An antibody Fv against a DUF551 domain-containing protein, substitution by substitution

The target was a DUF551 domain-containing protein from Haemophilus parahaemolyticus, and the binder was an antibody Fv with one heavy and one light variable domain. Every structure and every effect on binding described here came from computer prediction; none was measured in a laboratory. Residues are numbered sequentially along each chain, not by an antibody numbering scheme.

Target sequence: MSNWIKCSERLPEVIGEFNMSHSILLYGQEDVFEPFCIFIGYMIEGNRFYSDNGECENITHWQPLPEPPREK

Starting design: VH: EVQLVESGGGLVQPGGSLRLSCATSGYIINGRSLHWMRQAPGKGLEWVAGIFTIADLISHNQRFMDRFTISVDKSTSTAYMQMNSLRAEDTAVYYCARSTSQLYSYGNHPIDVWGQGTLVTVSS VL: DIQMTQSPSSLSASVGDRVTITCRASQDVRDYLNWYQQKPGKAPKLLIYYADNLLSGVPSRFSGSGSGTDYTLTISSLQPEDFATYYCQQYYKDPRTFGQGTKVEIK

This is the structural model for those sequences.
């Protein structure tokens, strides 16, 4: 069903600008007090994950963002 | 309307310091990167540095690495570039510019809106 | 650092001419290439991003093409307002780097 990648098996590529990954879907916690859920974020050098709310915790899985809808 | 307005340029002696400001308006600064470019009189464009505001990630062009530092004050929507140990070859128009939004998107983000620039002249 | 080389450095053309400017990167930039237009005394203006995407409001006579290390800006029918200096810029890896510029002059 989904193409989740375990962080223990393979990490996102850190590329290009600011030594960070592209935006990706994350599964884990935005903070240690939050439940595990799916959200958008990215990885920076040192295998650290961020969302728009800051550094995340316990990120176990990721996958690429889907491509946007295409219009001809 | 999106606007970026640079200020703080002027005449300075070699070895001196100058702080440039970039006042932004008409957009939300968080979630985008902000960049400084320069252009010497009659010359081409050169990227100086950039900052991604959420993770406080700064990227510098290594040829300037310890002389120019950048920051953003999100509460005033203002970016800064501190320039130290200025040399005659640093004489240029300095531009600030923003990227397209980096939140909830894929790929690298182009610099899409530039300010008008502020002239820095370094001469003895 | 990725070096960007534009060709030609300058050209003279007449209104209505087809103009082609090339940009070569020292390594693959994965289509992360912009084209900017700059008129004297003004800030650069983004025309094309991601190699071939025309920014909204930019005339359709402008187009971008290429991939890998070789990219092209084309103006299909030059207009009087198109006399300017054009720059390519890669944004694949920091430091972002510009080509040296191509000045398009009226003949």
């Amino acid at each position: 069903m989904s193409n989740w990648i375990k962080c223990s098996e393979r990490l996102p590529e850190v590329i290009g600008e600011f030594n960070m990954s592209h935006s990706i879907l994350l599964y884990g916690q935005e903070d240690v007090f939050e439940p595990f859920c799916i959200f958008i974020g990215y990885m920076i050098e040192g295998n650290r994950f961020y969302s728009d709310n800051g550094e995340c915790e316990n990120i176990t899985h990721w996958q690429p963002l889907p491509e946007p809808p295409r219009e001809k | 309307e999106v606007q970026l307005v640079e200020s703080g340029g002027g005449l300075v002696q070699p070895g001196g310091s100058l702080r440039l400001s970039c006042a932004t308006s008409g957009y939300i600064i968080n979630g985008r990167s902000l960049h400084w470019m320069r252009q010497a009189p009659g010359k081409g464009l050169e990227w100086v540095a950039g900052i991604f505001t959420i993770a406080d990630l700064i990227s510098h062009n290594q040829r300037f690495m310890d002389r120019f530092t950048i920051s953003v004050d999100k509460s005033t929507s203002t970016a800064y570039m501190q320039m130290n140990s200025l040399r005659a070859e640093d004489t240029a128009v300095y531009y600030c510019a923003r990227s397209t939004s980096q939140l909830y998107s894929y790929g690298n983000h182009p610099i899409d809106v530039w300010g008008q620039g502020t002239l820095v002249t370094v001469s003895s | 650092d990725i070096q960007m080389t534009q060709s030609p450095s300058s050209l003279s053309a007449s209104v209505g001419d087809r103009v082609t400017i090339t940009c070569r990167a020292s390594q693959d930039v994965r289509d992360y290439l912009n084209w900017y237009q700059q008129k004297p005394g003004k800030a650069p203006k983004l025309l094309i991003y991601y190699a071939d995407n025309l920014l909204s409001g930019v005339p359709s006579r402008f187009s971008g093409s290429g991939s890998g290390t070789d990219y092209t800006l084309t103006i299909s029918s030059l207009q009087p307002e198109d006399f300017a200096t054009y720059y390519c810029q890669q944004y694949y890896k920091d430091p972002r780097t510009f080509g040296q510029g191509t000045k398009v002059e009226i003949k």

In the starting model, the heavy chain covered most of the site. Phe52 and Leu57 of CDR-H2 lay against a nonpolar patch of the target that included Phe18 and Met20, while Ser33 and His35 of CDR-H1 also touched Phe18. CDR-H3 reached further: Gln102 and Ser105 made backbone hydrogen bonds to target Ser23, and Tyr104 hydrogen-bonded to target Asp52. The light chain worked around target Glu17, where Arg96 formed a salt bridge and Asp94 sat close by. Each candidate below was compared with the parent sequence, meaning the best design up to that point.

The first candidate carried light p.Asp94Gly, in CDR-L3. Predicted verdict: a large gain, so glycine was carried forward. Asp94 had rested on target Glu17, and its side chain had hydrogen-bonded to the backbone of Phe18. Gly94 kept only slight contact with Gly16 and Glu17, while heavy His35 and Trp47 now touched Glu17. A likely reason is that removing a negative charge from beside a negatively charged glutamate outweighed the lost hydrogen bond.

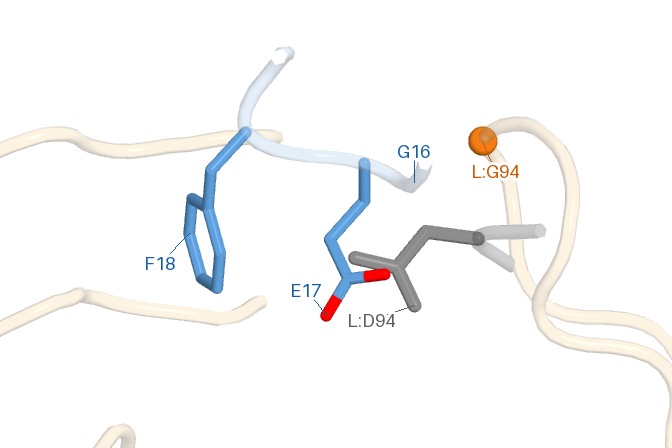
Light p.Asp94Gly near target Gly16, Glu17 and Phe18, with the old side chain in gray, the new one in orange and the target's residues in blue. Dashes in these pictures mark polar contacts in a single prediction; only those that persist from model to model count as bonds in the text.

The next candidate carried heavy p.Leu103Tyr, in CDR-H3. It was predicted to leave binding to the target about unchanged, and the parent sequence stayed. Leu103 had touched target Ile40, Gly41, Tyr42 and Asp52, and its backbone had hydrogen-bonded to Ser23. Tyr103 kept Ile40 and Asp52 and added a hydrogen bond to Asp52. That polar gain may have been offset by losses nearby, including the hydrogen bond from the Gln102 side chain to the backbone of Ser21.

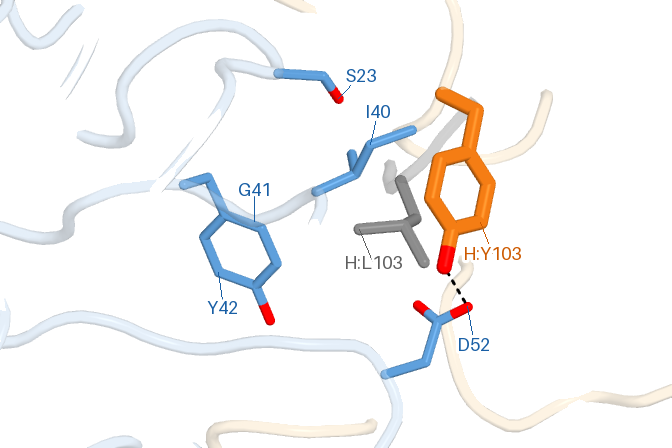
Heavy p.Leu103Tyr near target Ser23, Ile40, Gly41, Tyr42 and Asp52.

Heavy p.Leu103Ile came next, at the same position. With it applied, the hold on the target was expected to persist about unchanged, so leucine remained. Ile103 had no lasting contact with the target in the model, and heavy Gln102 also lost its contacts with Met20 and Tyr42. The contacts alone do not explain why so much could go at so little predicted cost.

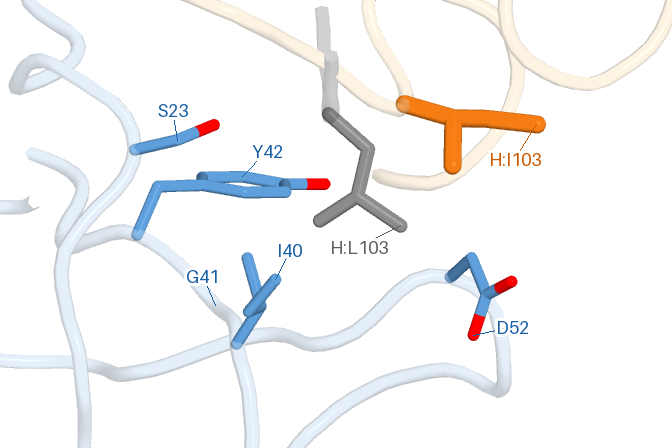
Heavy p.Leu103Ile near target Ser23, Ile40, Gly41, Tyr42 and Asp52.

Heavy p.Leu103Phe placed an aromatic ring there instead. Relative to the parent sequence, it was predicted to make a roughly equivalent binder, and it was not adopted. Phe103 made only slight contact with Ser23 and Asp52. Heavy Asn108 gained a hydrogen bond to target Glu17, but Gln102 lost its contact with Met20 and its hydrogen bond to Ser21. These changes may have balanced out.

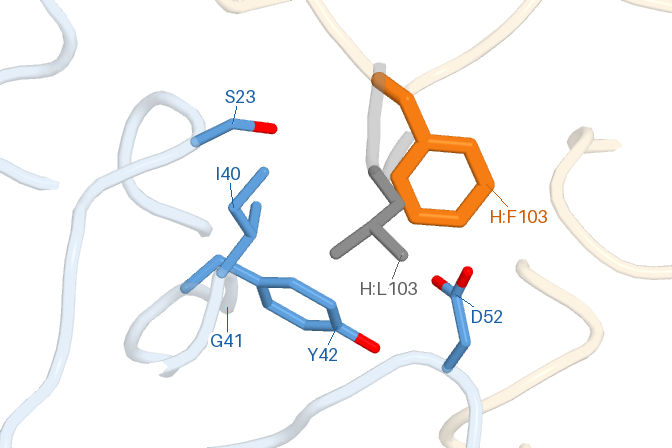
Heavy p.Leu103Phe near target Ser23, Ile40, Gly41, Tyr42 and Asp52.

The following candidate joined two CDR-H3 substitutions, heavy p.Tyr104Arg + p.Asn108Phe. The predicted change in binding was a plain increase, and both were carried forward. In the parent model, Tyr104 had touched Ser23 and Asp52 only lightly, and Asn108 had rested on Ile15. Afterwards Arg104 had no lasting contact and Phe108 only grazed His22. The contacts do not account for the gain, and it cannot be assigned to either substitution.

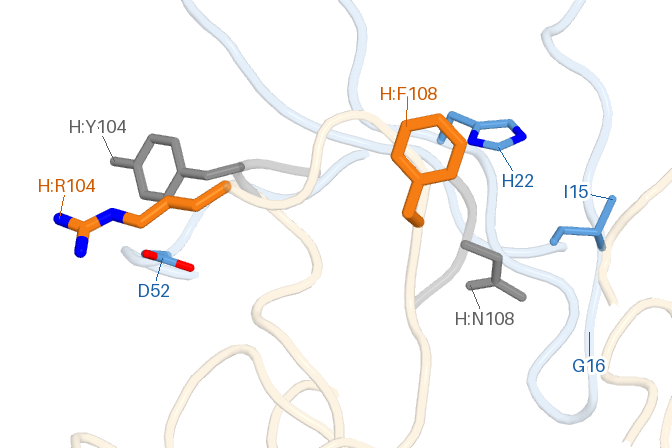
Heavy p.Tyr104Arg + p.Asn108Phe near target Ile15, Gly16, His22 and Asp52.

Light p.Lys93Arg, in CDR-L3, was then scored. Predicted verdict: about neutral, so lysine stayed. Lys93 had lightly touched Gly16; Arg93 lightly touched Glu13, Val14 and Gly16. Both side chains are positively charged, which probably explains why so little changed.

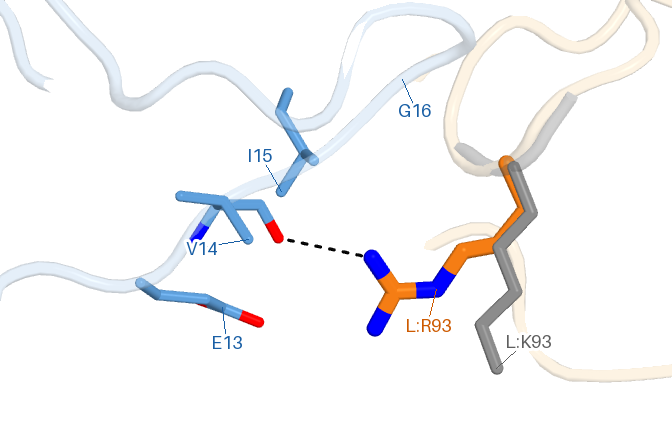
Light p.Lys93Arg near target Glu13, Val14, Ile15 and Gly16.

The next candidate paired heavy p.Ser59Ala, in CDR-H2, with light p.Arg96Asn, in CDR-L3. Together they were predicted to leave binding to the target about unchanged, and neither was kept. Ser59 had made a side-chain hydrogen bond to the backbone of Glu17; Ala59 lost it but still touched Glu17 and Phe18. Arg96 had formed a salt bridge with Glu17, which Asn96 replaced with a hydrogen bond. That remaining polar link may have softened the loss of charge pairing, though the two effects could not be separated.

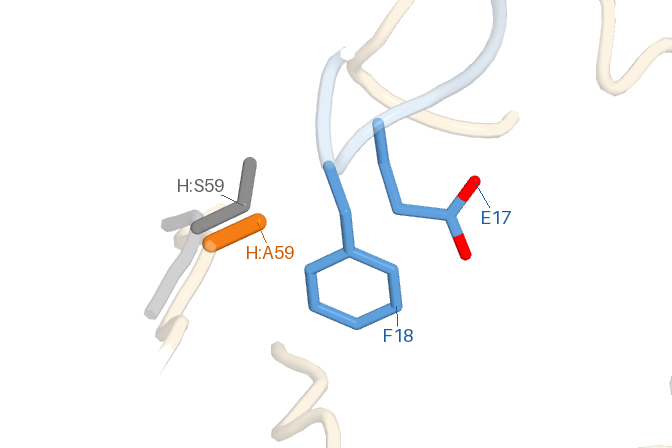
Heavy p.Ser59Ala, one of the two substitutions in this candidate, near target Glu17 and Phe18.

Heavy p.Tyr106Arg tested a charged side chain in CDR-H3. When it was applied, binding was expected to hold about steady, and tyrosine was retained. Tyr106 had rested on Leu65. Arg106 touched Leu65, Pro66 and Glu67, and its side chain hydrogen-bonded to the backbone of Leu65. Contacts made elsewhere by Ile54, Gln102 and Leu103 were lost, which may have cancelled the local gain.

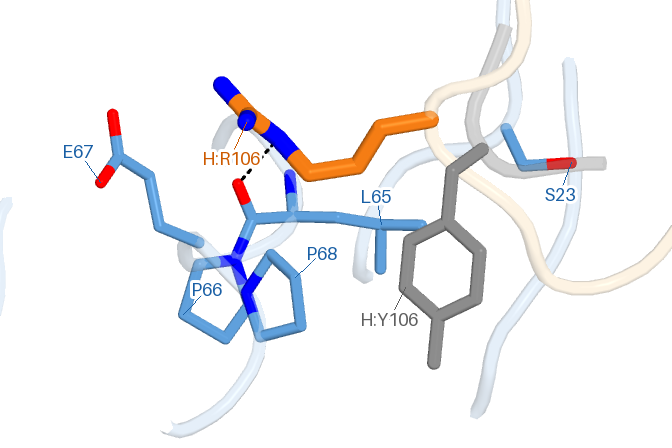
Heavy p.Tyr106Arg near target Ser23, Leu65, Pro66, Glu67 and Pro68.

Another pair followed: heavy p.Leu57Lys + p.Arg104Tyr, the second restoring the original tyrosine. Relative to the parent sequence, the pair was predicted to be a roughly equivalent binder, so Leu57 and Arg104 stayed. Leu57 had covered Phe18, Met20 and Ile44, whereas Lys57 kept only Phe18, plausibly because a charged side chain suits a nonpolar patch less well. Tyr104 merely brushed Asp52. Why the lost contacts did not lower the prediction is unclear.

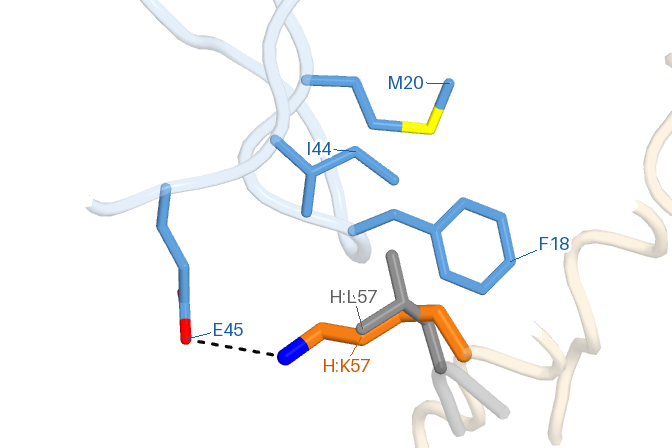
Heavy p.Leu57Lys, one of the two substitutions in this candidate, near target Phe18, Met20, Ile44 and Glu45.

Heavy p.Gly107Val added a small nonpolar side chain in CDR-H3. The predicted change in binding was close to none, and glycine stayed. Gly107 had made a backbone hydrogen bond to His22; Val107 touched His22 without it. Arg104 gained contact with Ile40, while Leu103 lost its contacts with Ile40, Gly41 and Tyr42, so gains and losses may have balanced.

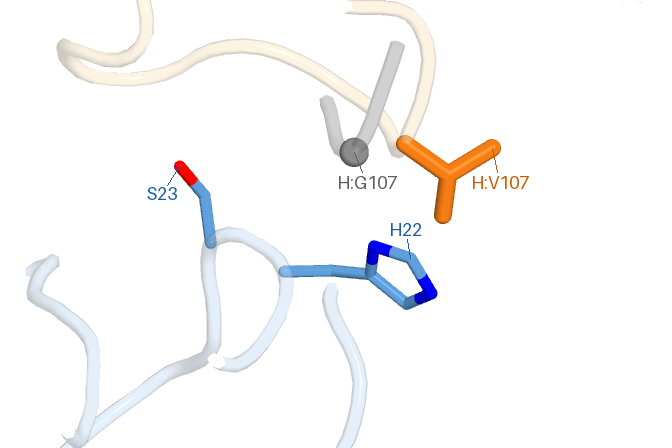
Heavy p.Gly107Val near target His22 and Ser23.

Heavy p.Gln102Met, also in CDR-H3, was scored next. Predicted verdict: a plain gain, and methionine was carried forward. Gln102 had touched Met20 and Tyr42, with a side-chain hydrogen bond to the backbone of Ser21 and a backbone one to Ser23. Met102 gave up both bonds and lay against Phe18 and Met20. Arg104 and Ser105 made new backbone hydrogen bonds to Ser23. A nonpolar side chain probably suited Phe18 and Met20 better than a polar amide.

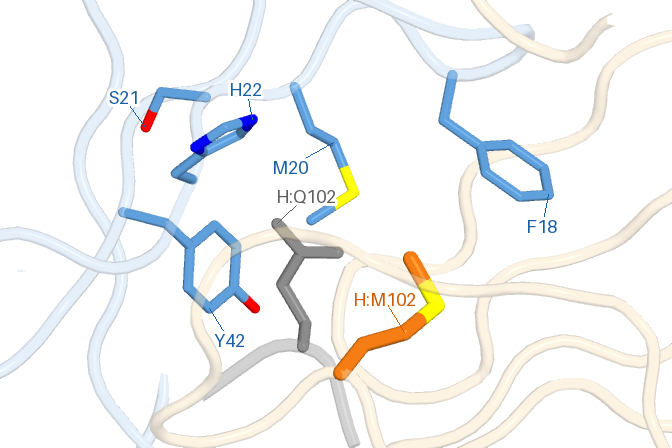
Heavy p.Gln102Met near target Phe18, Met20, Ser21, His22 and Tyr42.

Light p.Gly94Phe returned to the first position examined. It was predicted to weaken binding to the target, plainly though not drastically, and glycine was retained. Gly94 had only grazed Gly16 and Glu17; Phe94 lay more fully against Glu17. The extra contact did not help, perhaps because a bulky nonpolar ring is a poor partner for a charged glutamate.

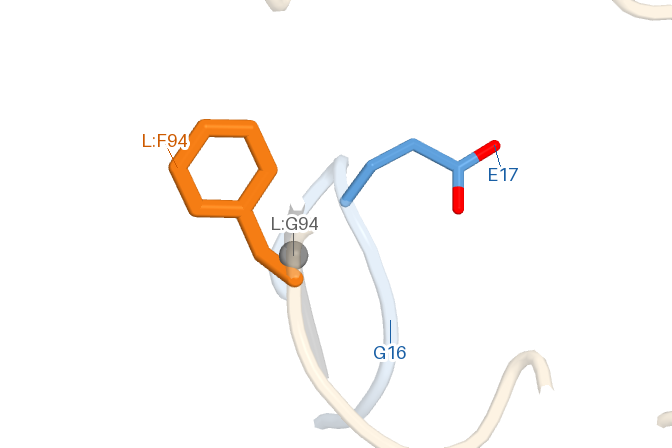
Light p.Gly94Phe near target Gly16 and Glu17.

Heavy p.Tyr106Trp enlarged the aromatic side chain at 106. With it applied, the grip on the target was expected to stay about the same, and tyrosine remained. Tyr106 had touched Leu65 and Pro68, with a side-chain hydrogen bond to the backbone of Pro66 and a backbone one to His22. Trp106 lost both bonds but touched Leu65, Pro66, Glu67 and Pro68. Wider contact may have compensated for the missing bonds.

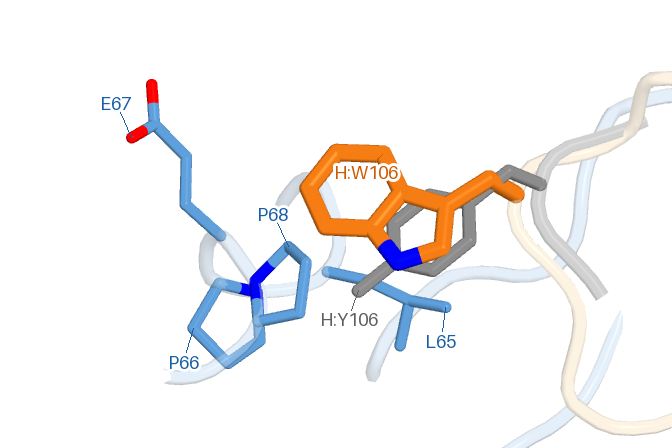
Heavy p.Tyr106Trp near target Leu65, Pro66, Glu67 and Pro68.

Heavy p.Tyr106Leu replaced the ring with a smaller nonpolar side chain. Relative to the parent sequence, it was predicted to be a roughly equivalent binder and was not adopted. Leu106 touched only Pro68 and made neither of tyrosine's hydrogen bonds. The contacts do not explain why this loss had so little predicted effect.

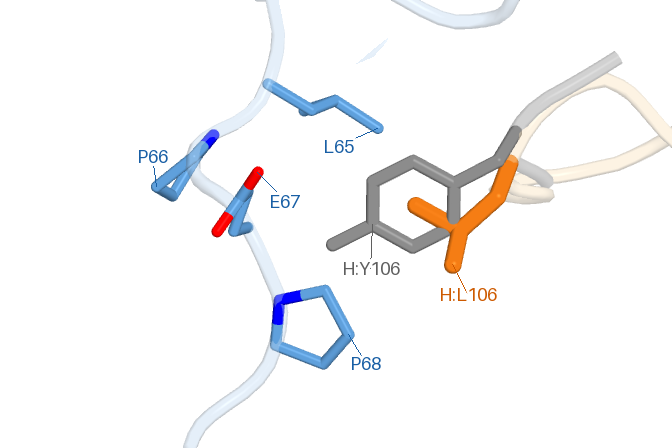
Heavy p.Tyr106Leu near target Leu65, Pro66, Glu67 and Pro68.

The last candidate replaced two glycines, heavy p.Gly50His, in CDR-H2, and light p.Gly94Ser. The predicted change in binding was a large decrease, so both glycines stayed. Each had made only slight contact, Gly50 with Phe18 and Gly94 with Gly16 and Glu17. The model did not place the altered pair reliably, so its new contacts cannot be read. Added bulk may have disturbed the fit, but the blame cannot be divided between the two.

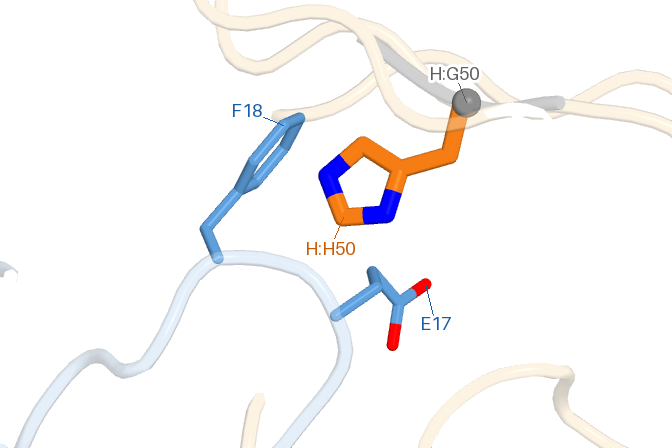
Heavy p.Gly50His, one of the two substitutions in this candidate, near target Glu17 and Phe18.

The best design overall therefore carried light p.Asp94Gly with heavy p.Gln102Met + p.Tyr104Arg + p.Asn108Phe. It was predicted to bind far better than the starting design, with moderate confidence in the modelled interface.

Final design: VH: EVQLVESGGGLVQPGGSLRLSCATSGYIINGRSLHWMRQAPGKGLEWVAGIFTIADLISHNQRFMDRFTISVDKSTSTAYMQMNSLRAEDTAVYYCARSTSMLRSYGFHPIDVWGQGTLVTVSS VL: DIQMTQSPSSLSASVGDRVTITCRASQDVRDYLNWYQQKPGKAPKLLIYYADNLLSGVPSRFSGSGSGTDYTLTISSLQPEDFATYYCQQYYKGPRTFGQGTKVEIK

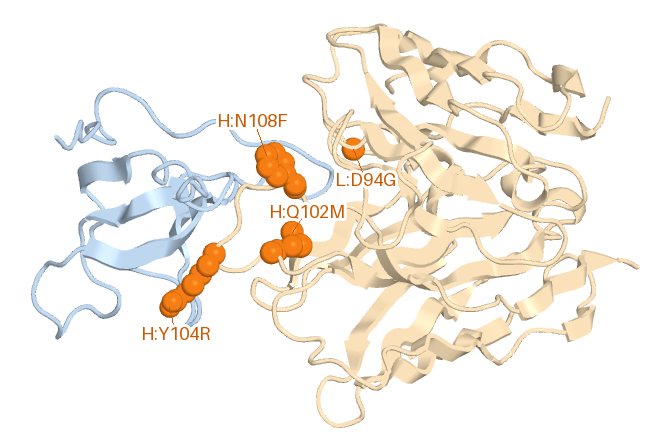
The whole final complex, with the target in pale blue, the binder in pale orange and the side chains that differ from the start as orange spheres.

What the predictions favored was a binder matched to two kinds of surface. The first was nonpolar: target Phe18, Met20, Tyr42 and Ile44 were met by heavy Phe52, Leu57 and Met102. At 102, methionine was favored over glutamine in a direct comparison. Leu57 fitted the patch in the model, although lysine there, tested only alongside another substitution, brought no predicted penalty.

The second was acidic: in the final model, target Glu13, Glu17 and Asp52 formed salt bridges with light Arg30, light Arg96 and heavy Arg104. Positive side chains are a reasonable choice here, but the evidence is modest. Arg96 was replaced by asparagine, in a pair, without predicted harm, and the benefit of Arg104 was never separated from that of Phe108.

Light position 94, beside Glu17, called for glycine. Aspartate and phenylalanine were both predicted to be worse, and serine fell within a pair that did badly. Heavy Gly50 is also best left alone, with the same doubt about that pair. Heavy 103 and 106 tolerated every side chain tried, so they offered little predicted gain. The main things to avoid are negative charge or bulk at light 94, and trusting added contacts by themselves: several candidates gained some without any predicted improvement.